# Fitting a nanobody to a mixed surface on a Paenibacillus DUF3221 protein

How do you cover a patch of greasy side chains when charged ones are scattered right through it? That was the problem posed by this site on a DUF3221 domain-containing protein from Paenibacillus. Its strands carry leucine, isoleucine, valine and tryptophan alongside aspartate, glutamate and lysine, and a charged loop borders them. Burying nonpolar surface is generally favorable, but burying a charge without a partner is costly.

The target sequence, possibly a single domain of the protein: MKQSGTGERVLKKIIAAWLFMCMLTACTGPTSGGGDITILDKQLIGSTYWIVAEKTHSKEEGPVKIKVDNENTWNLLEVGRTYLSTYSYKSLDKGAKLLSVRHINEGQSATK

The starting nanobody: EVQLVESGGGLVQAGGSLRLSCVASGIILENAFLAWYRQPPGNERDWVATISVTRKVYADSVKGRFTVSRDNAKNTLYLQMNSLEPEDTATYYCWDYMNAIWGQGTLVTVSS

Backbone model:
């Protein structure tokens, strides 16, 4: 029986509605981001360590605020220096959380 | 209570100049990490410029034409816009990274 076309269109609309709903509201789980970041500023606010960083390969999206839970990591990050990082967030407006950070070796960027 | 209020928007001819203001209250502007964003009609909000204590960074589309600055005595952030183009037409918003606060916006219309 050929009623699959109608069901397929309804399913596509449901999937589109889900994607649209997810874009309109923050997803319940965190989103992971990553790549090269350049430290623009470091701030300690209360007991919370923050960096503000430019995403080197997505500069037009603007800088992001990233929480650094480890004081020693935060102390070692240098303003003006670029690092390879990963971070998680629910909404970038509220800030991200640094998951990993490491120095960029020479030549590491050649064939990304 | 932190509050940001933008002003200085209006209608200007292409090639003209305009200076936007963002008056901050409830923060010490001298140490603040602030940005300008803009939302063209019918489009998403785009990053324009960011100012920190030591650095100013700009989106490529405005680099060389727009300058961000602050006047600590007036607790005011400025965006000087020169060589305006019709593509610069948008509502311009001021953003405070650390408090996660937007202003209400000021409309800039650039006519050909």
């Amino acid at each position: 029986m050929k009623q699959s076309g109608t069901g397929e269109r309804v399913l596509k609309k449901i999937i589109a509605a889900w994607l649209f709903m997810c874009m309109l509201t923050a997803c319940t789980g965190p989103t992971s981001g990553g790549g090269d970041i350049t430290i623009l500023d470091k701030q300690l606010i209360g007991s919370t360590y923050w960096i503000v960083a430019e995403k080197t390969h997505s500069k037009e999206e603007g800088p992001v605020k990233i929480k650094v839970d480890n004081e020693n990591t935060w102390n070692l990050l240098e303003v003006g220096r670029t690092y390879l990082s990963t971070y998680s967030y629910k909404s970038l407006d509220k800030g991200a959380k640094l998951l990993s950070v490491r120095h960029i070796n020479e030549g590491q960027s050649a064939t990304k | 209570e932190v509050q940001l209020v933008e002003s200085g928007g209006g209608l200007v001819q292409a090639g003209g100049s305009l200076r936007l203001s963002c008056v901050a209250s409830g923060i010490i502007l001298e140490n603040a990490f602030l940005a300008w964003y803009r939302q063209p009609p019918g489009n998403e909000r785009d990053w324009v410029a960011t100012i920190s204590v030591t650095r100013k960074v700009y989106a490529d589309s405005v680099k060389g034409r727009f300058t961000v600055s602050r006047d600590n005595a007036k607790n005011t952030l400025y965006l000087q816009m020169n060589s305006l183009e019709p593509e610069d037409t948008a509502t311009y918003y001021c953003w405070d990274y650390m408090n996660a606060i937007w202003g209400q916006g000021t409309l800039v219309t650039v006519s050909s």

Residues are numbered sequentially along each chain, not by an antibody scheme. Every structure here was computed, and every verdict on binding came from assessing those models, not from measurement. A script chose the edits, and each variant was compared with the best design so far, called the template.

## Y97F

The binder's Tyr97, in CDR3, rested against the target's Pro63 and made a backbone hydrogen bond to Lys65. Swapping it for phenylalanine was predicted to be harmful.

The variant could not be placed reliably on the target. Phenylalanine keeps the ring and backbone and lacks only the hydroxyl, so the original contacts did not explain the loss.

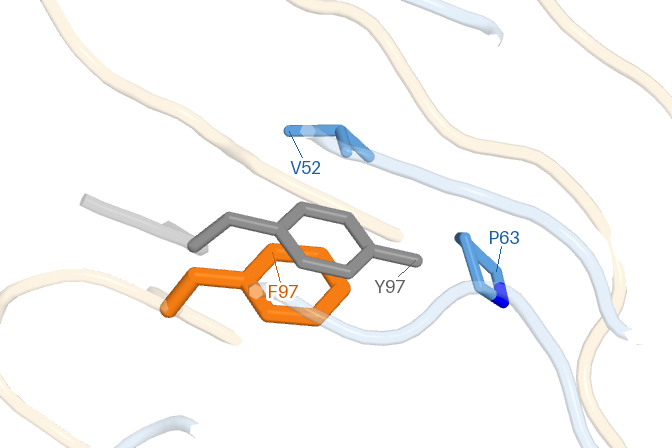
Y97F near the target's Val52 and Pro63, with the old side chain in gray, the new one in orange and target residues in blue. Here and below, any dashes link polar atoms that lie close in one sampled model; the text goes by what most predictions agree on, which may be fewer bonds.

## V57F + Y97R

Val57, in the binder's CDR2, touched the target's Leu40, while Tyr97 met Pro63 and Lys65. Replacing both was predicted to be very harmful.

No dependable binding mode emerged. A ring may have crowded Leu40, or arginine may have brought positive charge too near Lys65, but this variant could not separate the two.

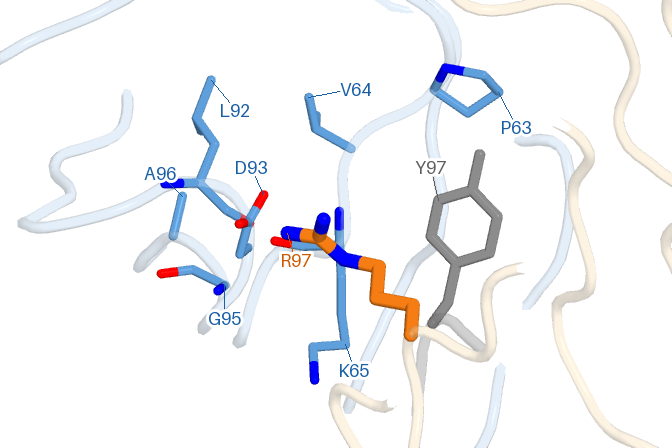
Y97R, overlaid on the earlier design's pose, near target residues including Pro63, Lys65 and Asp93.

## N31T + M98W

In CDR1, the binder's Asn31 made a backbone hydrogen bond to the target's Gln43. Met98, in CDR3, lay against Gln43, Ile45 and Lys65. Together, the edits were predicted to be harmless but no improvement, so the template stayed.

Thr31 had no lasting contact with the target. Trp98 hydrogen-bonded to Asp41 and spread over the strands, adding neighbors such as Trp50, Ile51 and Val52. Elsewhere, the binder's Arg55 gained a salt bridge to Glu54, and its Ser52 left Asp41. Gains and losses may have cancelled.

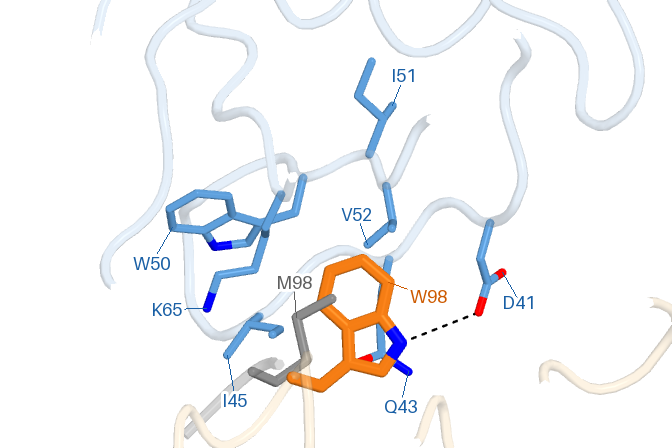
M98W among target residues including Asp41, Gln43, Ile45, Trp50 and Val52.

## R55Y + A100L

The binder's Arg55, in CDR2, only grazed the target's Leu40 and Gly80, and Ala100, in CDR3, just brushed Asp93. This pair was predicted to be strongly harmful.

The model found no convincing placement. Tyrosine removed a charge that could reach Glu54, and leucine put nonpolar bulk beside an aspartate. Either might have mattered.

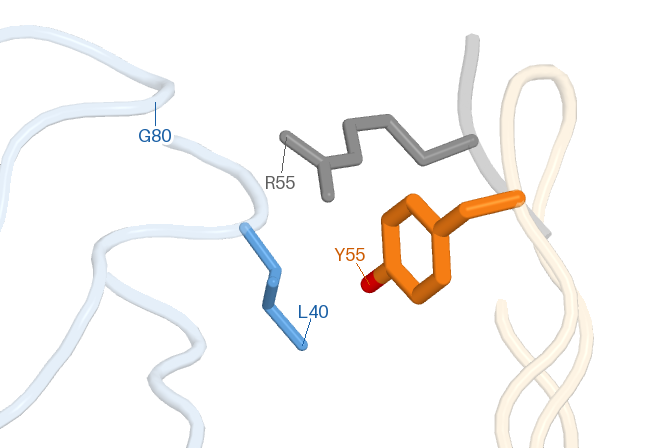
R55Y beside the target's Leu40 and Gly80.

## V57L + M98Y

The binder's Val57 sat against the target's Leu40, and Met98 against Gln43, Ile45 and Lys65. The combination was predicted to be helpful, and it became the template.

Leu57 kept the Leu40 contact. Tyr98 hydrogen-bonded to Asp41 and covered Gln43, Ile45, Trp50 and Val52. The binder's Arg55 paired with Glu54 and its Ser61 hydrogen-bonded to Glu60, while its Ser52 let go of Asp41. Tyrosine plausibly suited this mixed patch, offering a ring to the greasy residues and a hydroxyl to the acid, though neither edit could claim the gain alone.

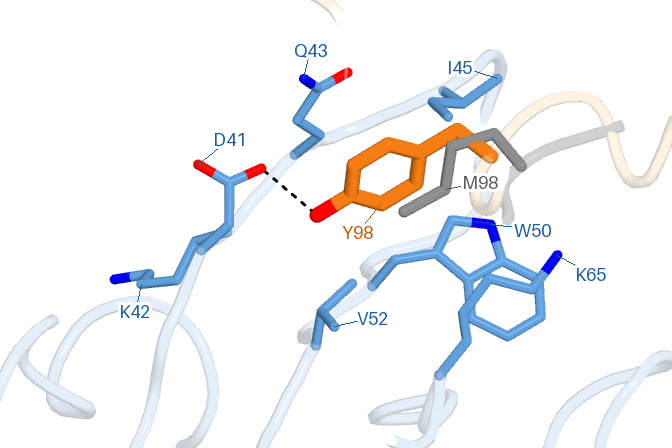
M98Y with target residues including Asp41, Gln43, Ile45, Trp50 and Val52.

## F33V + A100Y

Phe33, in the binder's CDR1, lay across the target's Leu40, Asp41 and Val52. Ala100 made only glancing contact with Lys65 and Asp93. In the prediction, changing both was harmless without being helpful, and neither edit was kept.

Val33 retained only Asp41. Tyr100 leaned on Lys65 and Lys94, hydrogen-bonding to the former and to the backbone of the latter. The binder's Tyr98 also reached Lys65, while Ser61 lost its bond to Glu60. Either both edits mattered little or they offset each other.

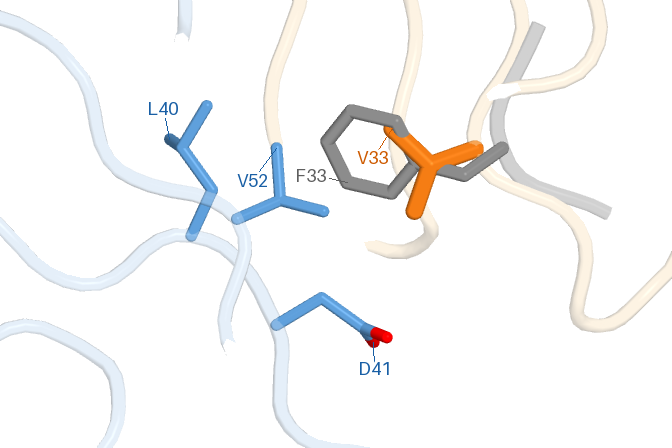
F33V near the target's Leu40, Asp41 and Val52.

## F33Q

Here the binder's Phe33, in contact with Leu40, Asp41 and Val52 on the target, became glutamine. The edit was predicted to be severely harmful.

The complex no longer settled into a trustworthy arrangement. An amide between leucine and valine would probably give up contact with water for little return, suggesting that the position needed a nonpolar side chain.

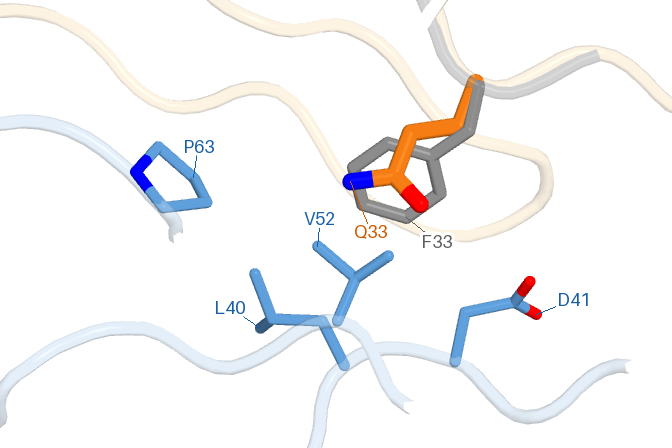
F33Q, overlaid on the earlier design's pose, near the target's Leu40, Asp41, Val52 and Pro63.

## L57T + A100Y

The binder's Leu57 touched the target's Leu40, and Ala100 sat at the fringe of Lys65 and Asp93. The two edits were predicted to be very harmful.

Thr57 still met Leu40. Tyr100 again engaged Lys65 and Lys94, now bonding to the backbone of Asp93 as well, and Tyr98 reached Lys65. However, the binder's Trp95 lost Asp93 and Ser61 lost Glu60. Threonine may have been a poor partner for leucine, or Tyr100 may have unseated Trp95.

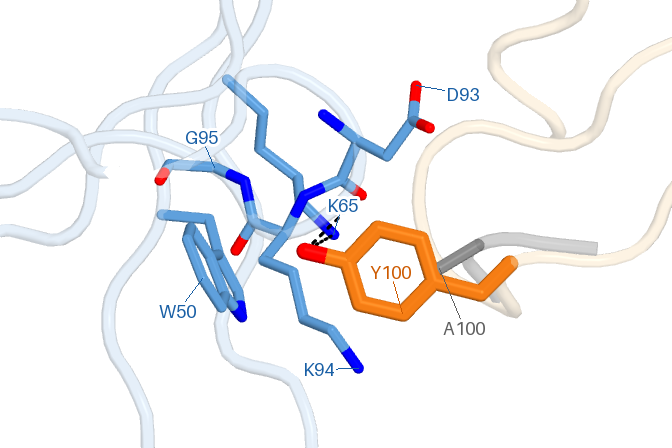
A100Y with the target's Trp50, Lys65, Asp93, Lys94 and Gly95.

## Y58W + Y97D

Tyr58, in the binder's CDR2, had no consistent contact with the target. Tyr97 now rested on Val52 and Pro63, with its backbone bonded to Lys65. A strongly harmful effect was predicted for this pair.

The variant had no well-defined pose. Aspartate would have replaced a ring with a charge against nonpolar residues, which made it the likelier cause, although Trp58 could not be cleared.

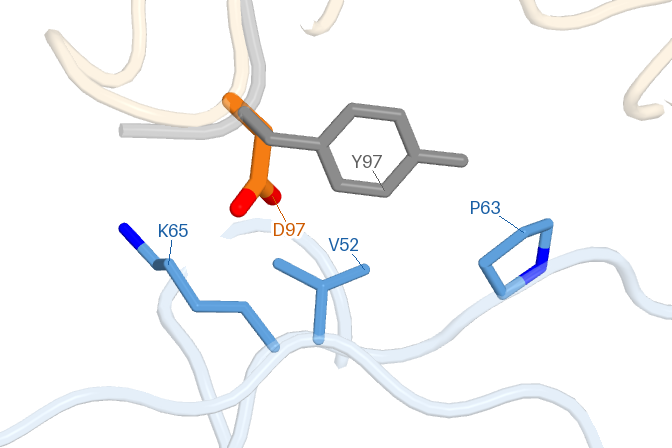
Y97D, overlaid on the earlier design's pose, near the target's Val52, Pro63 and Lys65.

## F33V

The binder's Phe33, spanning the target's Leu40, Asp41 and Val52, was changed to valine, this time alone. The edit was predicted to be very helpful, and it joined Leu57 and Tyr98 in the template.

Val33 touched Asp41 and Val52 but not Leu40, and Ser61 lost a hydrogen bond to Glu60. Those losses did not explain the gain. Perhaps a compact side chain let the surfaces sit closer while staying nonpolar, unlike glutamine. The result also implied that A100Y had cancelled this benefit earlier, despite its new bonds.

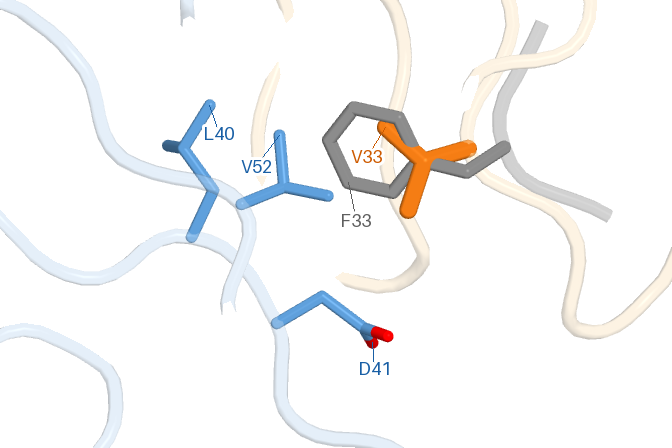
F33V alongside the target's Leu40, Asp41 and Val52.

## Y98D

The binder's Tyr98 hydrogen-bonded to the target's Asp41 and covered Gln43, Ile45, Trp50 and Val52. Aspartate in its place was predicted to be highly harmful.

No reliable pose survived. The edit probably cost twice, uncovering the nonpolar patch and setting a negative charge near Asp41.

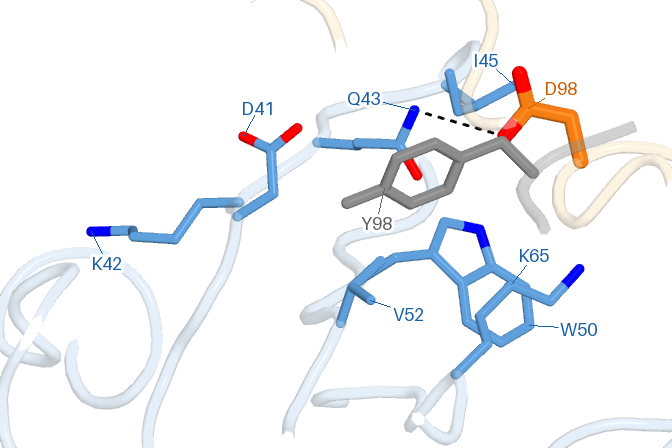
Y98D among target residues including Asp41, Ile45, Trp50 and Val52.

## L57Y

In the current template, the binder's Leu57 contacted both Leu40 and Glu54 on the target. Tyrosine here was predicted to be very harmful.

Tyr57 kept only Leu40. The binder's Arg55 lost Leu40 and its salt bridge to Glu54, and in the framework Asp60 left Lys59 while Trp47 picked up Lys59 and Glu60. The ring seemed to have displaced its neighbors.

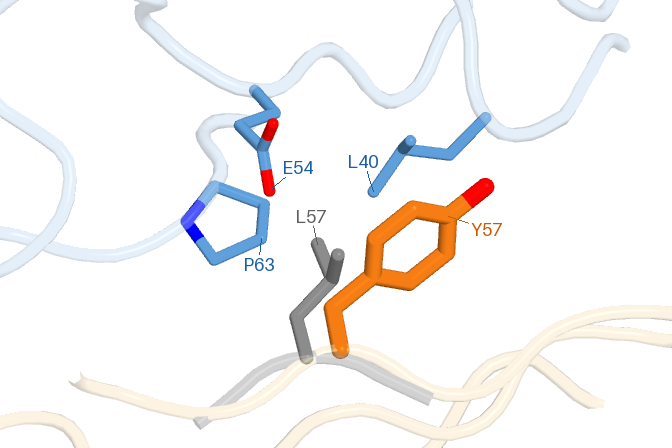
L57Y near the target's Leu40, Glu54 and Pro63.

## L57F

The same Leu57, against the target's Leu40 and Glu54, next became phenylalanine. The prediction was a strongly harmful one.

Phe57 also held only Leu40. The binder's Arg55 and Asp60 lost the same contacts as with tyrosine, although Tyr98 gained Lys65. Since the pattern persisted without a hydroxyl, the bulky ring was the likely problem.

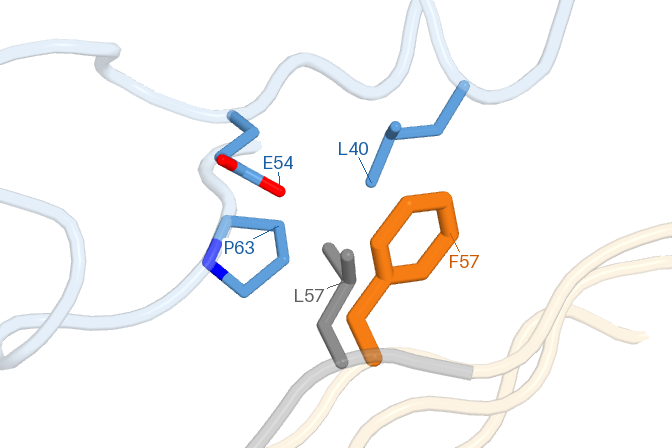
L57F near the target's Leu40, Glu54 and Pro63.

## Y97S + Y98N

The binder's Tyr97 covered the target's Val52 and Pro63, while Tyr98 stretched from Asp41 to Ile45 and Trp50. Trading both for small polar residues was predicted to be severely harmful.

Both newcomers hydrogen-bonded to Gln43, and Ser97 kept Val52 and the backbone bond to Lys65. The binder's Ala35 and Trp95 took over Pro63 from Trp47, while Arg55 left Leu40 and Asp60 left Lys59. The new hydrogen bonds apparently could not replace the broad coverage of the rings.

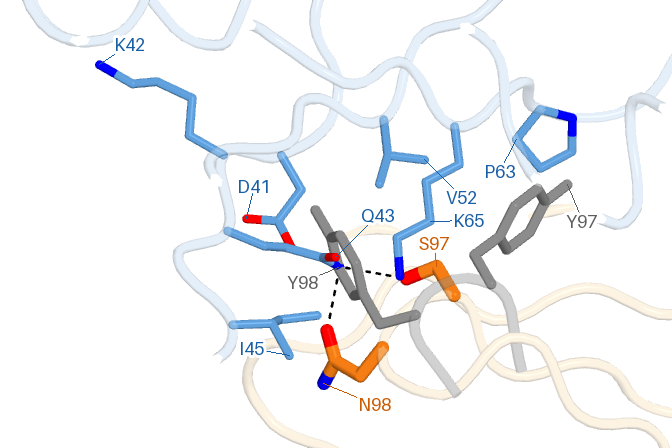
Y97S + Y98N with target residues including Asp41, Gln43, Val52, Pro63 and Lys65.

## V53M

Val53, in the binder's CDR2, was only just within reach of the target's Asp41. Methionine was predicted to be harmless, with no real gain, and was not adopted.

Met53 formed no persistent contact, so the position probably lay outside the working interface.

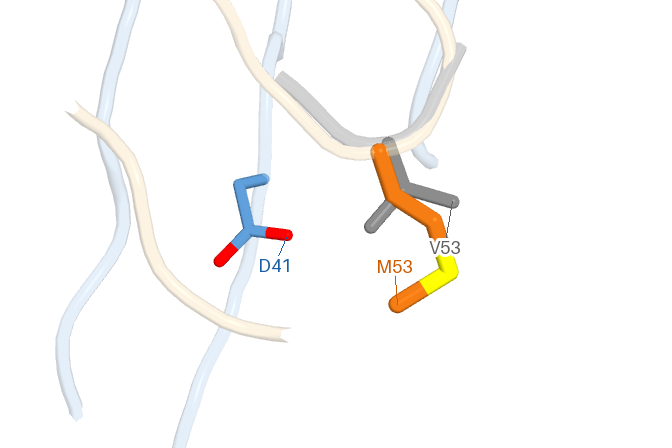
V53M near the target's Asp41.

## Y97R

The binder's Tyr97, resting on the target's Val52 and Pro63 and backbone-bonded to Lys65, became arginine with no accompanying edit. This was predicted to be very harmful.

The binder could not be positioned with confidence. A flexible cation near Lys65 was probably a poor substitute for the ring, though the earlier loss with phenylalanine suggested that a ring alone was not enough.

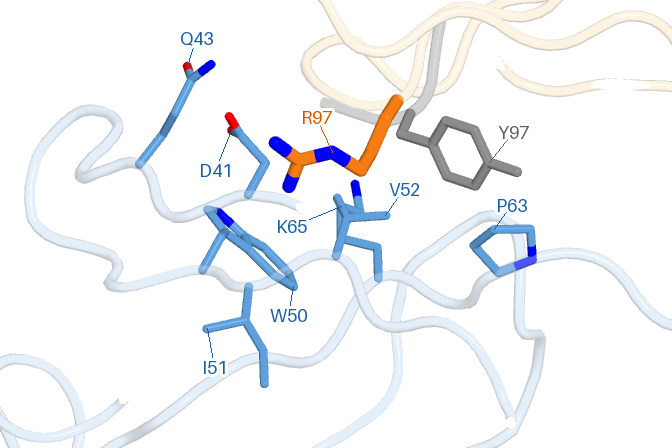
Y97R, overlaid on the earlier design's pose, near target residues including Val52, Pro63 and Lys65.

## The design that emerged

The best design carried F33V + V57L + M98Y. It was predicted to bind far better than the starting nanobody, with a confidently modelled interface.

Its sequence: EVQLVESGGGLVQAGGSLRLSCVASGIILENAVLAWYRQPPGNERDWVATISVTRKLYADSVKGRFTVSRDNAKNTLYLQMNSLEPEDTATYYCWDYYNAIWGQGTLVTVSS

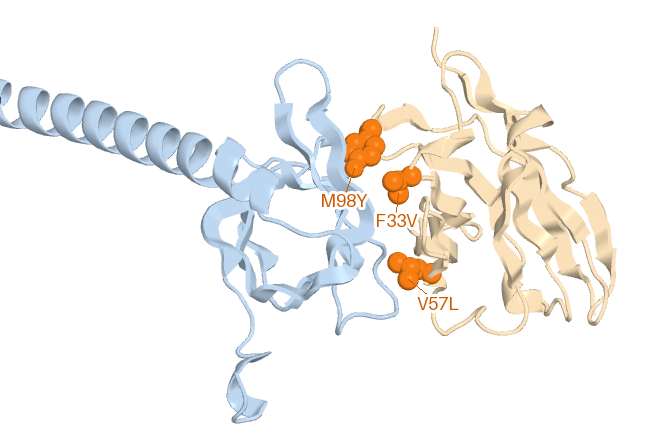
The whole final complex, with the target in pale blue, the binder in pale orange and side chains that differ from the start as orange spheres.

## What this target wants

The predictions favored a pair of tyrosines in the binder's CDR3. Tyr97 covered the target's Val52 and Pro63 and tolerated none of the replacements tried. Tyr98 combined a hydrogen bond to Asp41 with coverage of Ile45, Trp50 and Val52. Tryptophan made similar contacts there, in a variant that brought no net gain.

Around that core, the models preferred aliphatic side chains: a small valine at binder position 33, facing Asp41 and Val52, and leucine at 57, against Leu40. The binder's Arg55 supplied a salt bridge to Glu54, with support from Trp47 on the Glu61 to Pro63 loop and Trp95 at Asp93.

The predictions argued against charged or small polar residues at binder positions 97 and 98, glutamine at 33, and aromatic rings at 57. No variant that enlarged position 53 or 100 came out ahead. On this surface, extra contacts alone did not make a better predicted binder.